# Fitting a nanobody to a spider mite phosphatase

Aromatic side chains pose a mixed chemical problem for a binder. Their faces suit greasy partners, while tyrosine hydroxyls and histidine nitrogens need hydrogen bonds if they are buried. This site on magnesium-dependent phosphatase-1 from Tetranychidae, the spider mites, presented such rings on helices, strands and loops, with charged groups nearby.

Target sequence: MKLTSLLRAAGKPRLAMIDLDFTLWPWGVDKFKMVPPYFKKDDGVYDSKGVKMEPFPEAEKALRLIKEHGIDLAAVSRSYYYHGGPVLLFYYGWSELFAHQEVFPARKTHHVTKLHEATGIPYSEMLLFDDEKRNIDDLSPLGVHCVEVNPNQGLTLNLVKKALESFGQLSGDQQQRAKIAG

Starting nanobody: QVQLQESGGGLVQAGDSLRLSCAASGRTISDYEMGWFRQAPGKEREFVAASWDVDLYADSVKGRFTISRNNAKNTVYLQMNSLKPEDTAVYYCVAEAPSGSFNFYRSSSYSYWGQGTQVTVSS

In silico complex, binder last:
């Protein structure tokens, strides 16, 4: 018997949905401040004008911390430039961290619905990190645990730690309420 | 529905070059995200290259392999230079219709696979 599996089921999300633009890197790929296509060189990632493209400084460590807790990652983006995010994830060496990538121009209720249908994971066991309040306003009523990201800092280790601690407290209450309601 | 047929594999010496071809039928390749995967004996399928708005390569082959397309011939190529014994594998051409629910690095993202062509690099 694995104690970790029992604790996992009781107090952590099964899926963390990660916004891309202004969450992992300080630009919007469909705003073309960084001009596509993008290129990986020995010393970094660059846009077509030779401008270096650096993600937020804690983004990689934050993603790996979520994975270390046994939580699957999904990339969720409303960008109509659907190649941009996935290419950047690949160039930074992060593609293998993400079990899912959902990048298309729609309200994120569609992204979450696709992930729910594909995985069977209840909305109440999903965590969202997103810099835009409109996405949080759309997904919170579904029961998704939403965390607002500061677009000037992006995803940080501290934000992830706080979110997982908060989820453990809230998911306990929600599991009890769901049993009473059902 | 697209059908894919690889050719051009064989037995070569380390340092040699090979060009793999992937002939597509049923649909035009210009409508698809195209790529190459490989599988060595006893190992999982491994990403090699993808043809997107840029050409993308696994680190192990970058600088040695080149993916290209000829839309008029409905064919995708993998030019393999400076081959090494660790490049020995069955090479698969892959295709998937463009979508936002796509991870090009994962073999499970591709619905269409060729039957494979063997590449063997002797030391």
């Amino acid at each position: 018997m694995k104690l970790t599996s029992l604790l996992r089921a009781a107090g952590k999300p099964r899926l963390a949905m990660i916004d891309l633009d202004f969450t992992l890197w300080p630009w919007g790929v469909d705003k073309f401040k960084m001009v596509p296509p993008y290129f990986k060189k020995d010393d970094g990632v660059y846009d077509s004008k030779g401008v270096k493209m650096e993600p937020f400084p804690e983004a990689e460590k934050a993603l790996r911390l979520i994975k270390e807790h046994g939580i699957d990652l999904a990339a969720v983006s409303r960008s109509y430039y659907y190649h941009g995010g996935p290419v950047l994830l690949f160039y930074y060496g992060w593609s293998e961290l993400f079990a899912h990538q959902e990048v298309f121009p729609a309200r994120k209720t569609h992204h979450v619905t696709k992930l729910h249908e594909a995985t069977g994971i209840p909305y109440s066991e999903m965590l969202l990190f997103d810099d835009e309040k409109r996405n949080i306003d759309d997904l919170s009523p579904l029961g998704v645990h939403c965390v607002e990201v500061n677009p000037n800092q992006g995803l940080t280790l501290n934000l992830v730690k706080k979110a997982l601690e908060s989820f453990g407290q809230l998911s306990g209450d929600q599991q009890q309420r769901a049993k009473i309601a059902g | 529905q697209v059908q894919l047929q690889e050719s051009g594999g064989g037995l070569v010496q380390a340092g040699d070059s090979l060009r793999l071809s992937c002939a597509a039928s049923g649909r035009t390749i210009s409508d698809y995200e195209m790529g190459w995967f490989r599988q060595a004996p006893g190992k999982e399928r491994e990403f090699v290259a993808a043809s997107w708005d840029v050409d993308l390569y696994a680190d192990s082959v970058k600088g040695r392999f080149t993916i290209s397309r000829n839309n008029a011939k409905n064919t995708v190529y993998l030019q393999m230079n400076s081959l090494k014994p660790e490049d020995t594998a069955v090479y698969y051409c892959v295709a998937e219709a463009p979508s936002g629910s796509f991870n090009f690095y994962r073999s499970s993202s591709y619905s269409y696979w060729g039957q494979g062509t063997q590449v063997t690099v002797s030391s």

All structures and binding outcomes here were computed, not measured. Numbering runs sequentially along each chain, without an antibody scheme. At each step, a script made substitutions in the reference, the best design so far, which stayed unchanged unless a replacement is noted.

## Step 1: E33D

The nanobody's Glu33, in CDR1, hydrogen-bonded to His83 on a target helix. Versus the reference, E33D was predicted to bind far worse.

The variant had no reliable pose. Aspartate keeps the charge but is one carbon shorter, so reach may have mattered, at least with the neighboring loops as they stood.

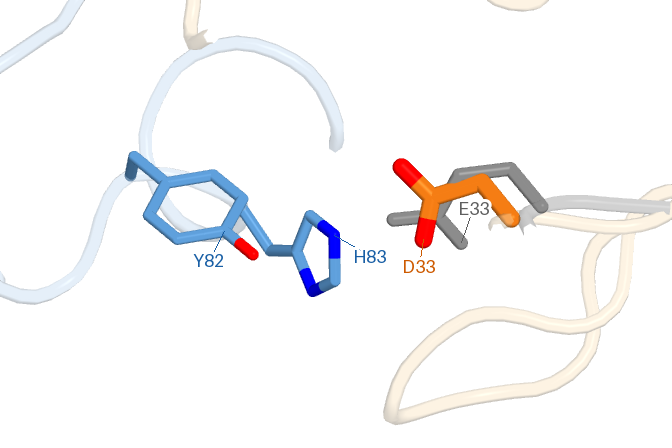
E33D beside target Tyr82 and His83, with the old side chain gray, the new one orange and the target's residues blue. Dashes in these pictures mark polar contacts in a single prediction; the text counts only contacts that most of the models share.

## Step 2: D53N+N103D

In the nanobody, Asp53 of CDR2 hydrogen-bonded to target Tyr81 and lay against His83, while Asn103 of CDR3 rested on target Gln101. Given D53N+N103D, predicted binding dropped steeply.

No convincing complex emerged. Both substitutions preserve shape while changing charge and hydrogen-bond donors, and either could have been responsible.

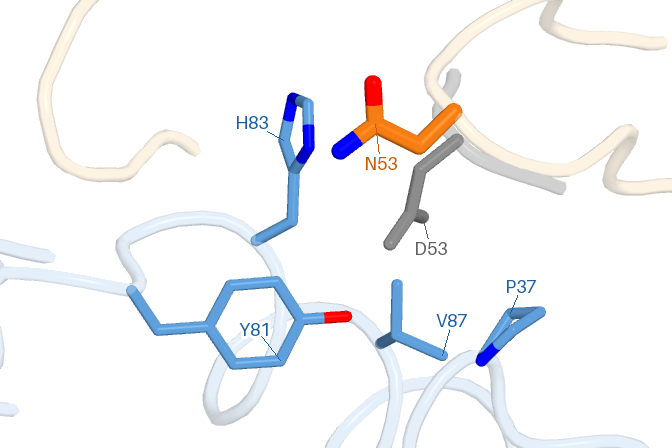
D53N, laid onto the earlier design's pose, with target Pro37, Tyr81, His83 and Val87.

## Step 3: E33D+W52P

Binder Glu33 bonded to target His83, and Trp52 of CDR2 covered His83, Pro86 and Val87. Per the model, binding after E33D+W52P moved neither appreciably up nor down, and the reference stayed.

Asp33 kept the hydrogen bond, so aspartate could reach in this setting, while Pro52 touched only His83. The binder's Asn103 gained a bond to the target's Ser95 backbone, and its Phe104 shifted from Phe90 to Val87. Binder Val54 lost target Phe39, and binder Lys62 lost its bond to the Lys40 backbone. Gains and losses may have canceled.

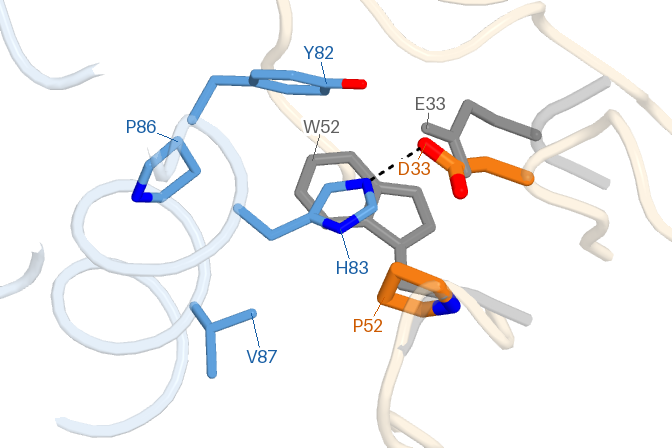
W52P and E33D with target Tyr82, His83, Pro86 and Val87.

## Step 4: G100P+F104L

In CDR3, Gly100 formed a backbone-to-backbone hydrogen bond with Val103 on a target strand, and the binder's Phe104 leaned on target Phe90. The G100P+F104L variant's predicted grip was much looser than before.

It could not be placed with confidence. Proline restricts the backbone and lacks an amide hydrogen, which could disrupt strand pairing, while leucine gives up an aromatic face. Their effects could not be separated.

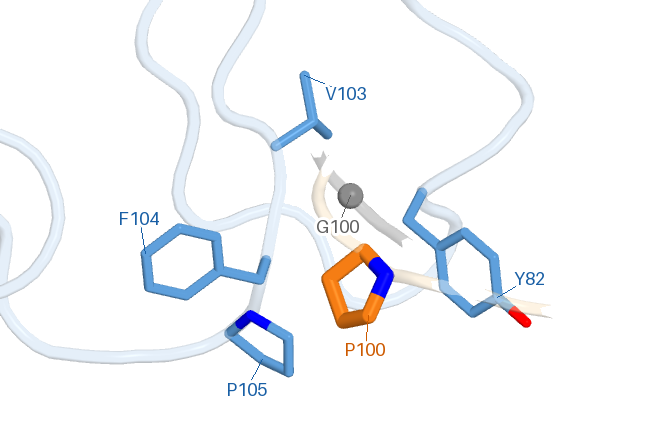
G100P near the target's Tyr82, Val103, Phe104 and Pro105.

## Step 5: W52P+P98K

The nanobody's Trp52 lay across target His83, Pro86 and Val87, and Pro98 of CDR3 sat against target Tyr82. When W52P+P98K was examined, modeled binding was greatly enhanced, and this variant became the reference.

Pro52 retained only His83, and Lys98 just grazed Tyr82. The binder's Asn103 and Arg106 gained hydrogen bonds to the target backbone at Ser95 and Glu96, respectively. Its Lys62 lost the Lys40 bond, and its Phe104 and Tyr105 left Phe90.

Removing a bulky ring from CDR2 and a rigid proline from CDR3 may have let the loops settle differently. Neither substitution was tested alone, so the credit belonged to the pair.

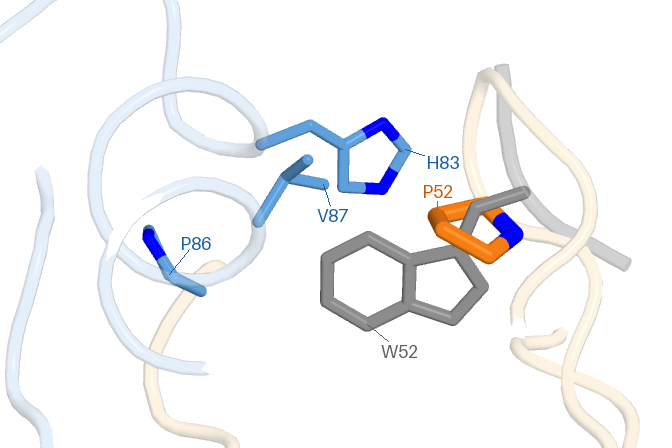
W52P with target His83, Pro86 and Val87.

## Step 6: D53F

Binder Asp53 hydrogen-bonded to target Tyr81 and nestled against both Tyr81 and His83. Compared with the reference, D53F produced far looser predicted binding.

The model found no dependable arrangement. A phenyl ring might seem a natural match for aromatic neighbors, but it cannot replace the carboxylate's hydrogen bond and probably needed more room.

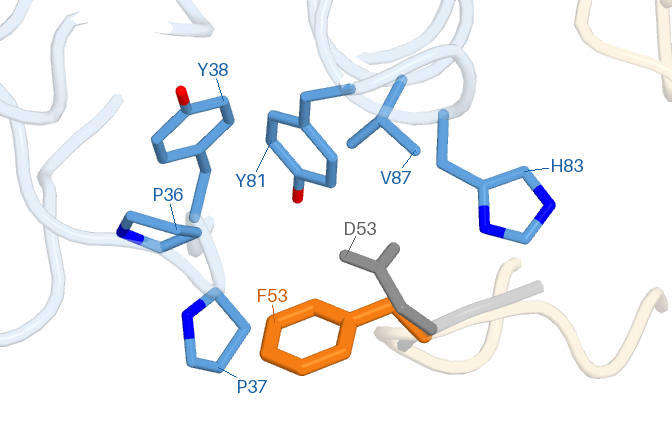
D53F, laid onto the earlier design's pose, with target residues including Pro37, Tyr81, His83 and Val87.

## Step 7: E33D+D53W

The nanobody's Glu33 and Asp53 both touched target His83, with hydrogen bonds to His83 and Tyr81, respectively. Versus the reference, E33D+D53W was expected to bind much worse.

Its placement was uncertain. Tryptophan repeated the exchange of a small acid for a large ring, but the shortened residue 33 may also have contributed.

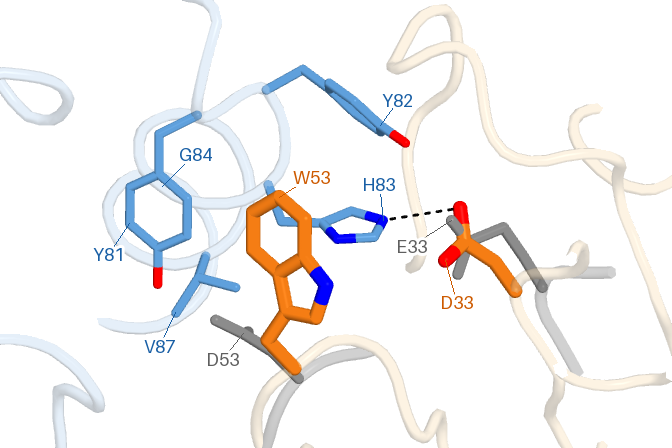
D53W and E33D with target Tyr81, Tyr82, His83, Gly84 and Val87.

## Step 8: L56D

Leu56 of CDR2 sat against the target's helical Phe90 and Tyr91. With L56D, computed binding fell sharply.

No trustworthy pose remained. Leucine offered these rings a hydrocarbon surface of moderate size, whereas aspartate probably brought a charge that was costly to shield from water.

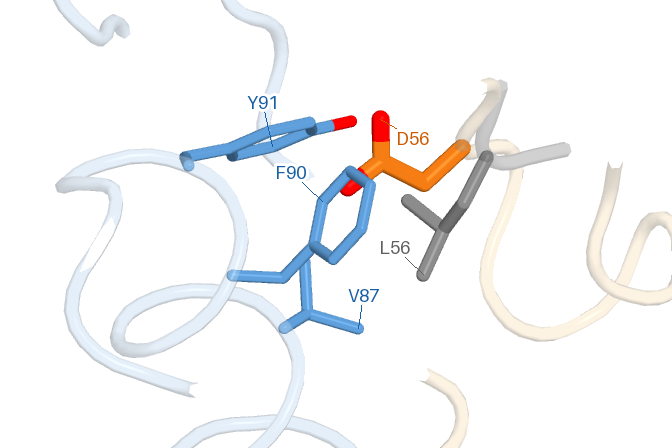
L56D, laid onto the earlier design's pose, with target Val87, Phe90 and Tyr91.

## Step 9: E33D+F102G

Binder Glu33 bonded to and touched target His83, while Phe102 of CDR3 paired its backbone with that of target Gln101. Per the model, binding after E33D+F102G moved far downward.

The complex was poorly defined. Glycine can make the same backbone bond, but its flexibility may have loosened the loop. E33D, which had hurt on its own in the starting design, could also explain the result.

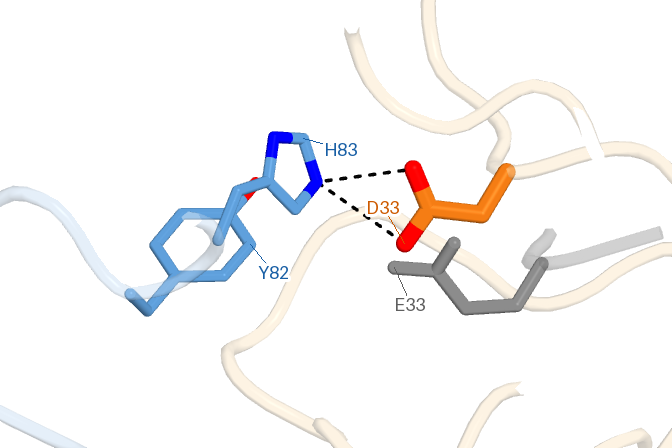
E33D near target Tyr82 and His83.

## Step 10: R106F

Arg106 of CDR3 hydrogen-bonded to the target backbone at Glu96 and Phe98. The R106F variant's modeled grip was far looser than the reference's.

There was no credible pose to inspect. Arginine's long side chain ends in several donors suited to backbone carbonyls, and phenylalanine has none, which likely explained the loss.

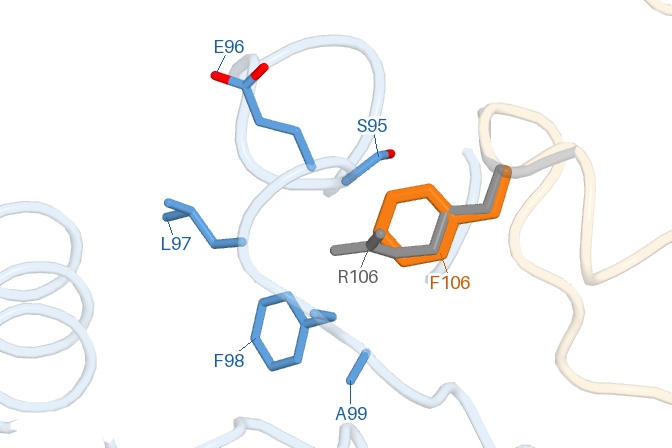
R106F, laid onto the earlier design's pose, with the target stretch from Ser95 to Ala99.

## Step 11: L56F+N103A

Binder Leu56 contacted target Phe90 and Tyr91. Binder Asn103 bonded to the target backbone at Ser95 and Phe98 and rested on Gln101. Predicted binding was greatly diminished by L56F+N103A.

The variant found no settled position. Alanine removed an amide suited to backbone bonding, and phenylalanine may have crowded the target's rings. Either would fit the outcome.

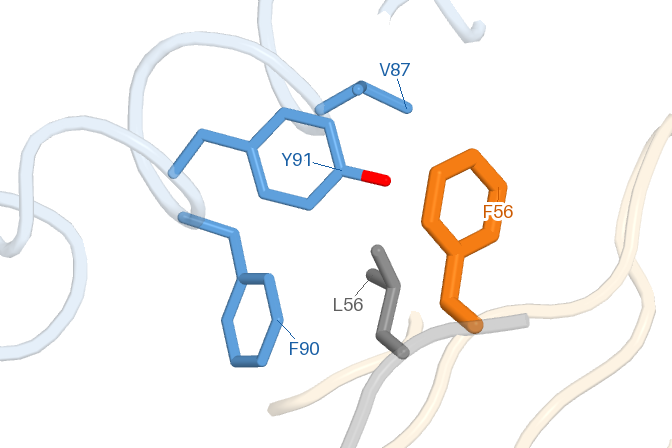
L56F with target Val87, Phe90 and Tyr91.

## Step 12: Y105F

The nanobody's Tyr105, in CDR3, lay against target Ser95 and Glu96. Compared with the reference, Y105F produced much weaker computed binding.

No pose was reliable. The substitution removed only a hydroxyl, for which no hydrogen bond to the target had been seen, so the contacts did not explain the drop. A wholly nonpolar ring may have suited these polar neighbors poorly.

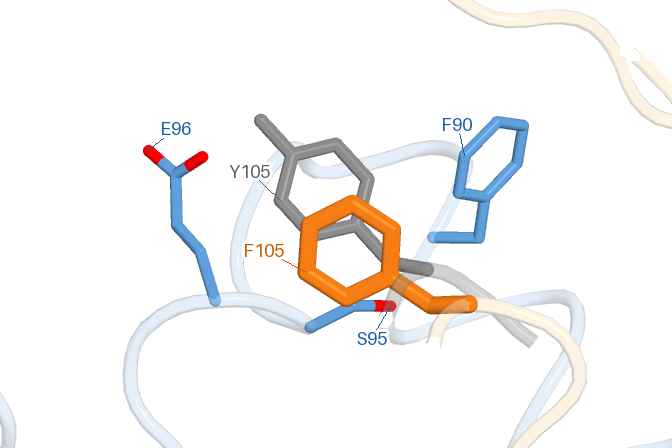
Y105F with target Phe90, Ser95 and Glu96.

## Step 13: E33D+P52F

Binder Glu33 and Pro52 both touched target His83, with Glu33 supplying a hydrogen bond. Versus the reference, E33D+P52F was predicted to bind far worse.

Asp33 nevertheless kept the bond, Phe52 touched His83, and the binder's Phe104 regained target Phe90. These contacts offered no clear explanation. Restored bulk at position 52 and the shorter acid both remained suspects.

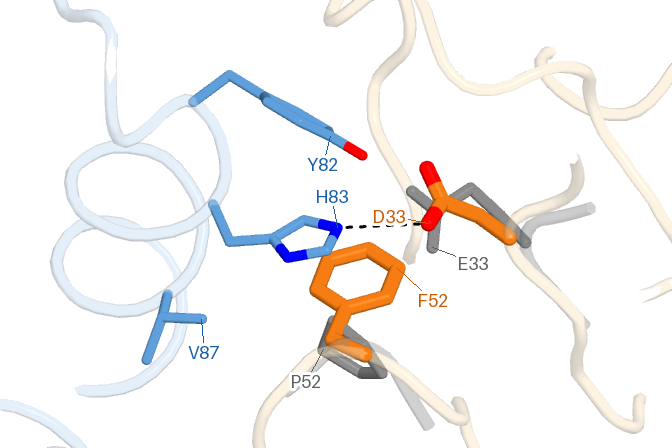
E33D and P52F with target Tyr82, His83 and Val87.

## Step 14: Y105S

Binder Tyr105 rested on Ser95 and Glu96 of a target helix. Given Y105S, predicted binding rose, and the variant became the reference.

Ser105 touched target Phe90 instead. The binder's Asn103 lost its bond to the Phe98 backbone and its Arg106 lost the one to Glu96, so the gain was not a matter of adding hydrogen bonds. Serine may have fitted more easily while staying polar. Taken with Y105F, this suggested that a hydroxyl was more useful here than a ring.

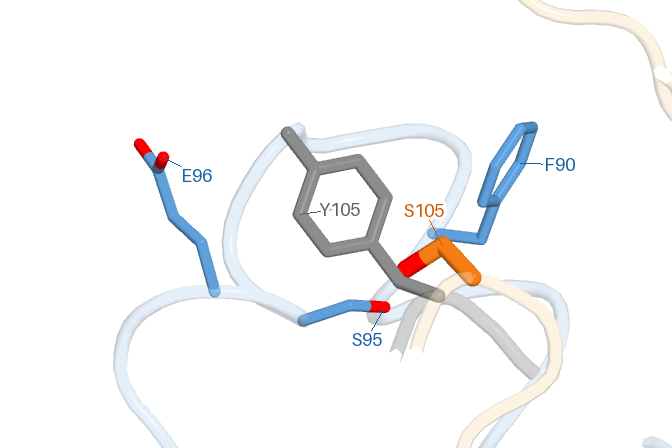
Y105S with target Phe90, Ser95 and Glu96.

## Step 15: V54I+S101N

Val54 of CDR2 touched target Phe39 and Val87. Ser101 of CDR3 lay against target Glu102 and hydrogen-bonded to both Glu102 and Lys114. Per the model, binding after V54I+S101N moved steeply downward.

Ile54 met target Pro37 instead of the former partners, and Asn101 touched Gln101 and Glu102 without either hydrogen bond. Both side chains had grown slightly, perhaps too much for closely fitted spots, though neither was tested alone.

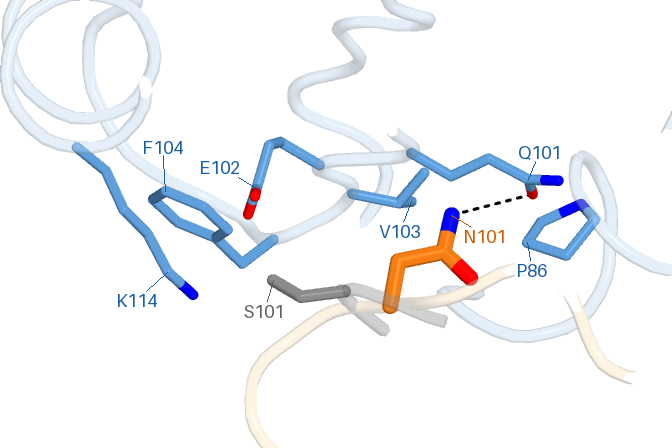
S101N with target residues including Gln101, Glu102, Val103 and Lys114.

## Step 16: L56E+S105A

Binder Leu56 lay against target Phe90 and Tyr91, and binder Ser105 also touched Phe90. The L56E+S105A variant's predicted grip was much looser than before.

Glu56 hydrogen-bonded to Tyr91 and lay against it but left Phe90, which Ala105 still touched. The binder gained a salt bridge from Asp59 to target Lys40, a Pro52 backbone bond to His83 and a Ser101 contact with Val103. However, its Glu33 lost His83 entirely, and Pro52 no longer rested on that ring. The new polar links apparently could not compensate, although the missing hydroxyl at 105 may also have mattered.

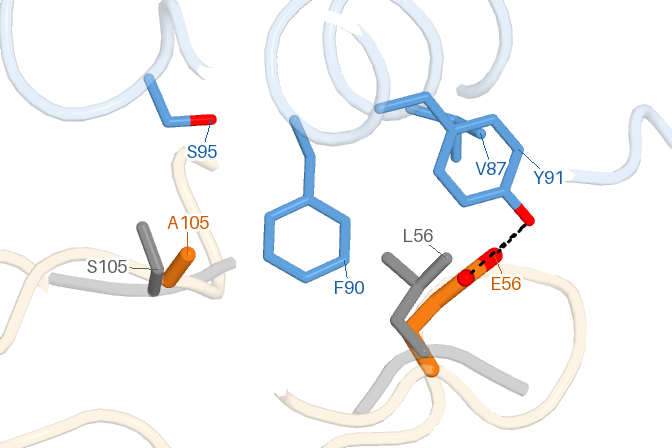
L56E and S105A with target Val87, Phe90, Tyr91 and Ser95.

## What this target wants from a binder

The best design carried W52P+P98K+Y105S. It was predicted to bind far better than the start, with moderate confidence in its modeled interface.

Final nanobody: QVQLQESGGGLVQAGDSLRLSCAASGRTISDYEMGWFRQAPGKEREFVAASPDVDLYADSVKGRFTISRNNAKNTVYLQMNSLKPEDTAVYYCVAEAKSGSFNFSRSSSYSYWGQGTQVTVSS

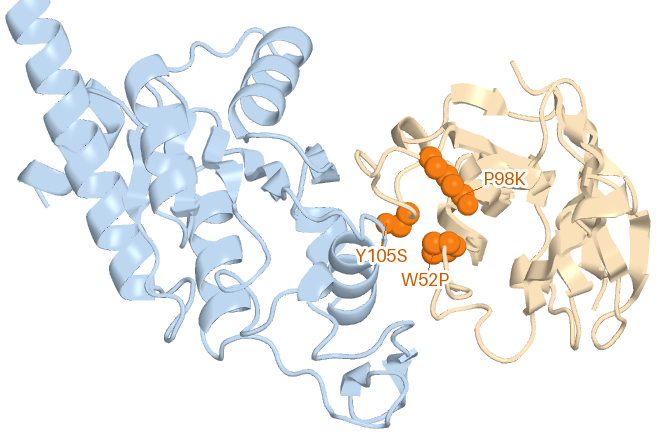
The final complex, with the target pale blue, the binder pale orange and the side chains that differ from the start as orange spheres.

Around target Tyr81, Tyr82 and His83, the predictions favored keeping the binder's acids, Glu33 and Asp53, together with the Pro52 and Lys98 pair. On the greasier patch of target Phe39, Val87, Phe90 and Tyr91, they favored modest aliphatic side chains, Val54 and Leu56. The binder's Phe47 and Phe104 added aromatic contacts with Phe90 and Pro86, respectively.

In CDR3, the favored arrangement paired Gly100 with the target's Val103 backbone and set the small hydroxyl of Ser101 by target Glu102 and Lys114. Binder Asn103 and Arg106 supplied donors for the target backbone, and a small polar serine suited position 105.

The predictions argued against rings at binder position 53, acids at 56, phenylalanine at 105 or 106, and usually a shorter acid at 33. Preferences drawn only from paired substitutions were less certain. Throughout, additional contacts were no guarantee of tighter predicted binding.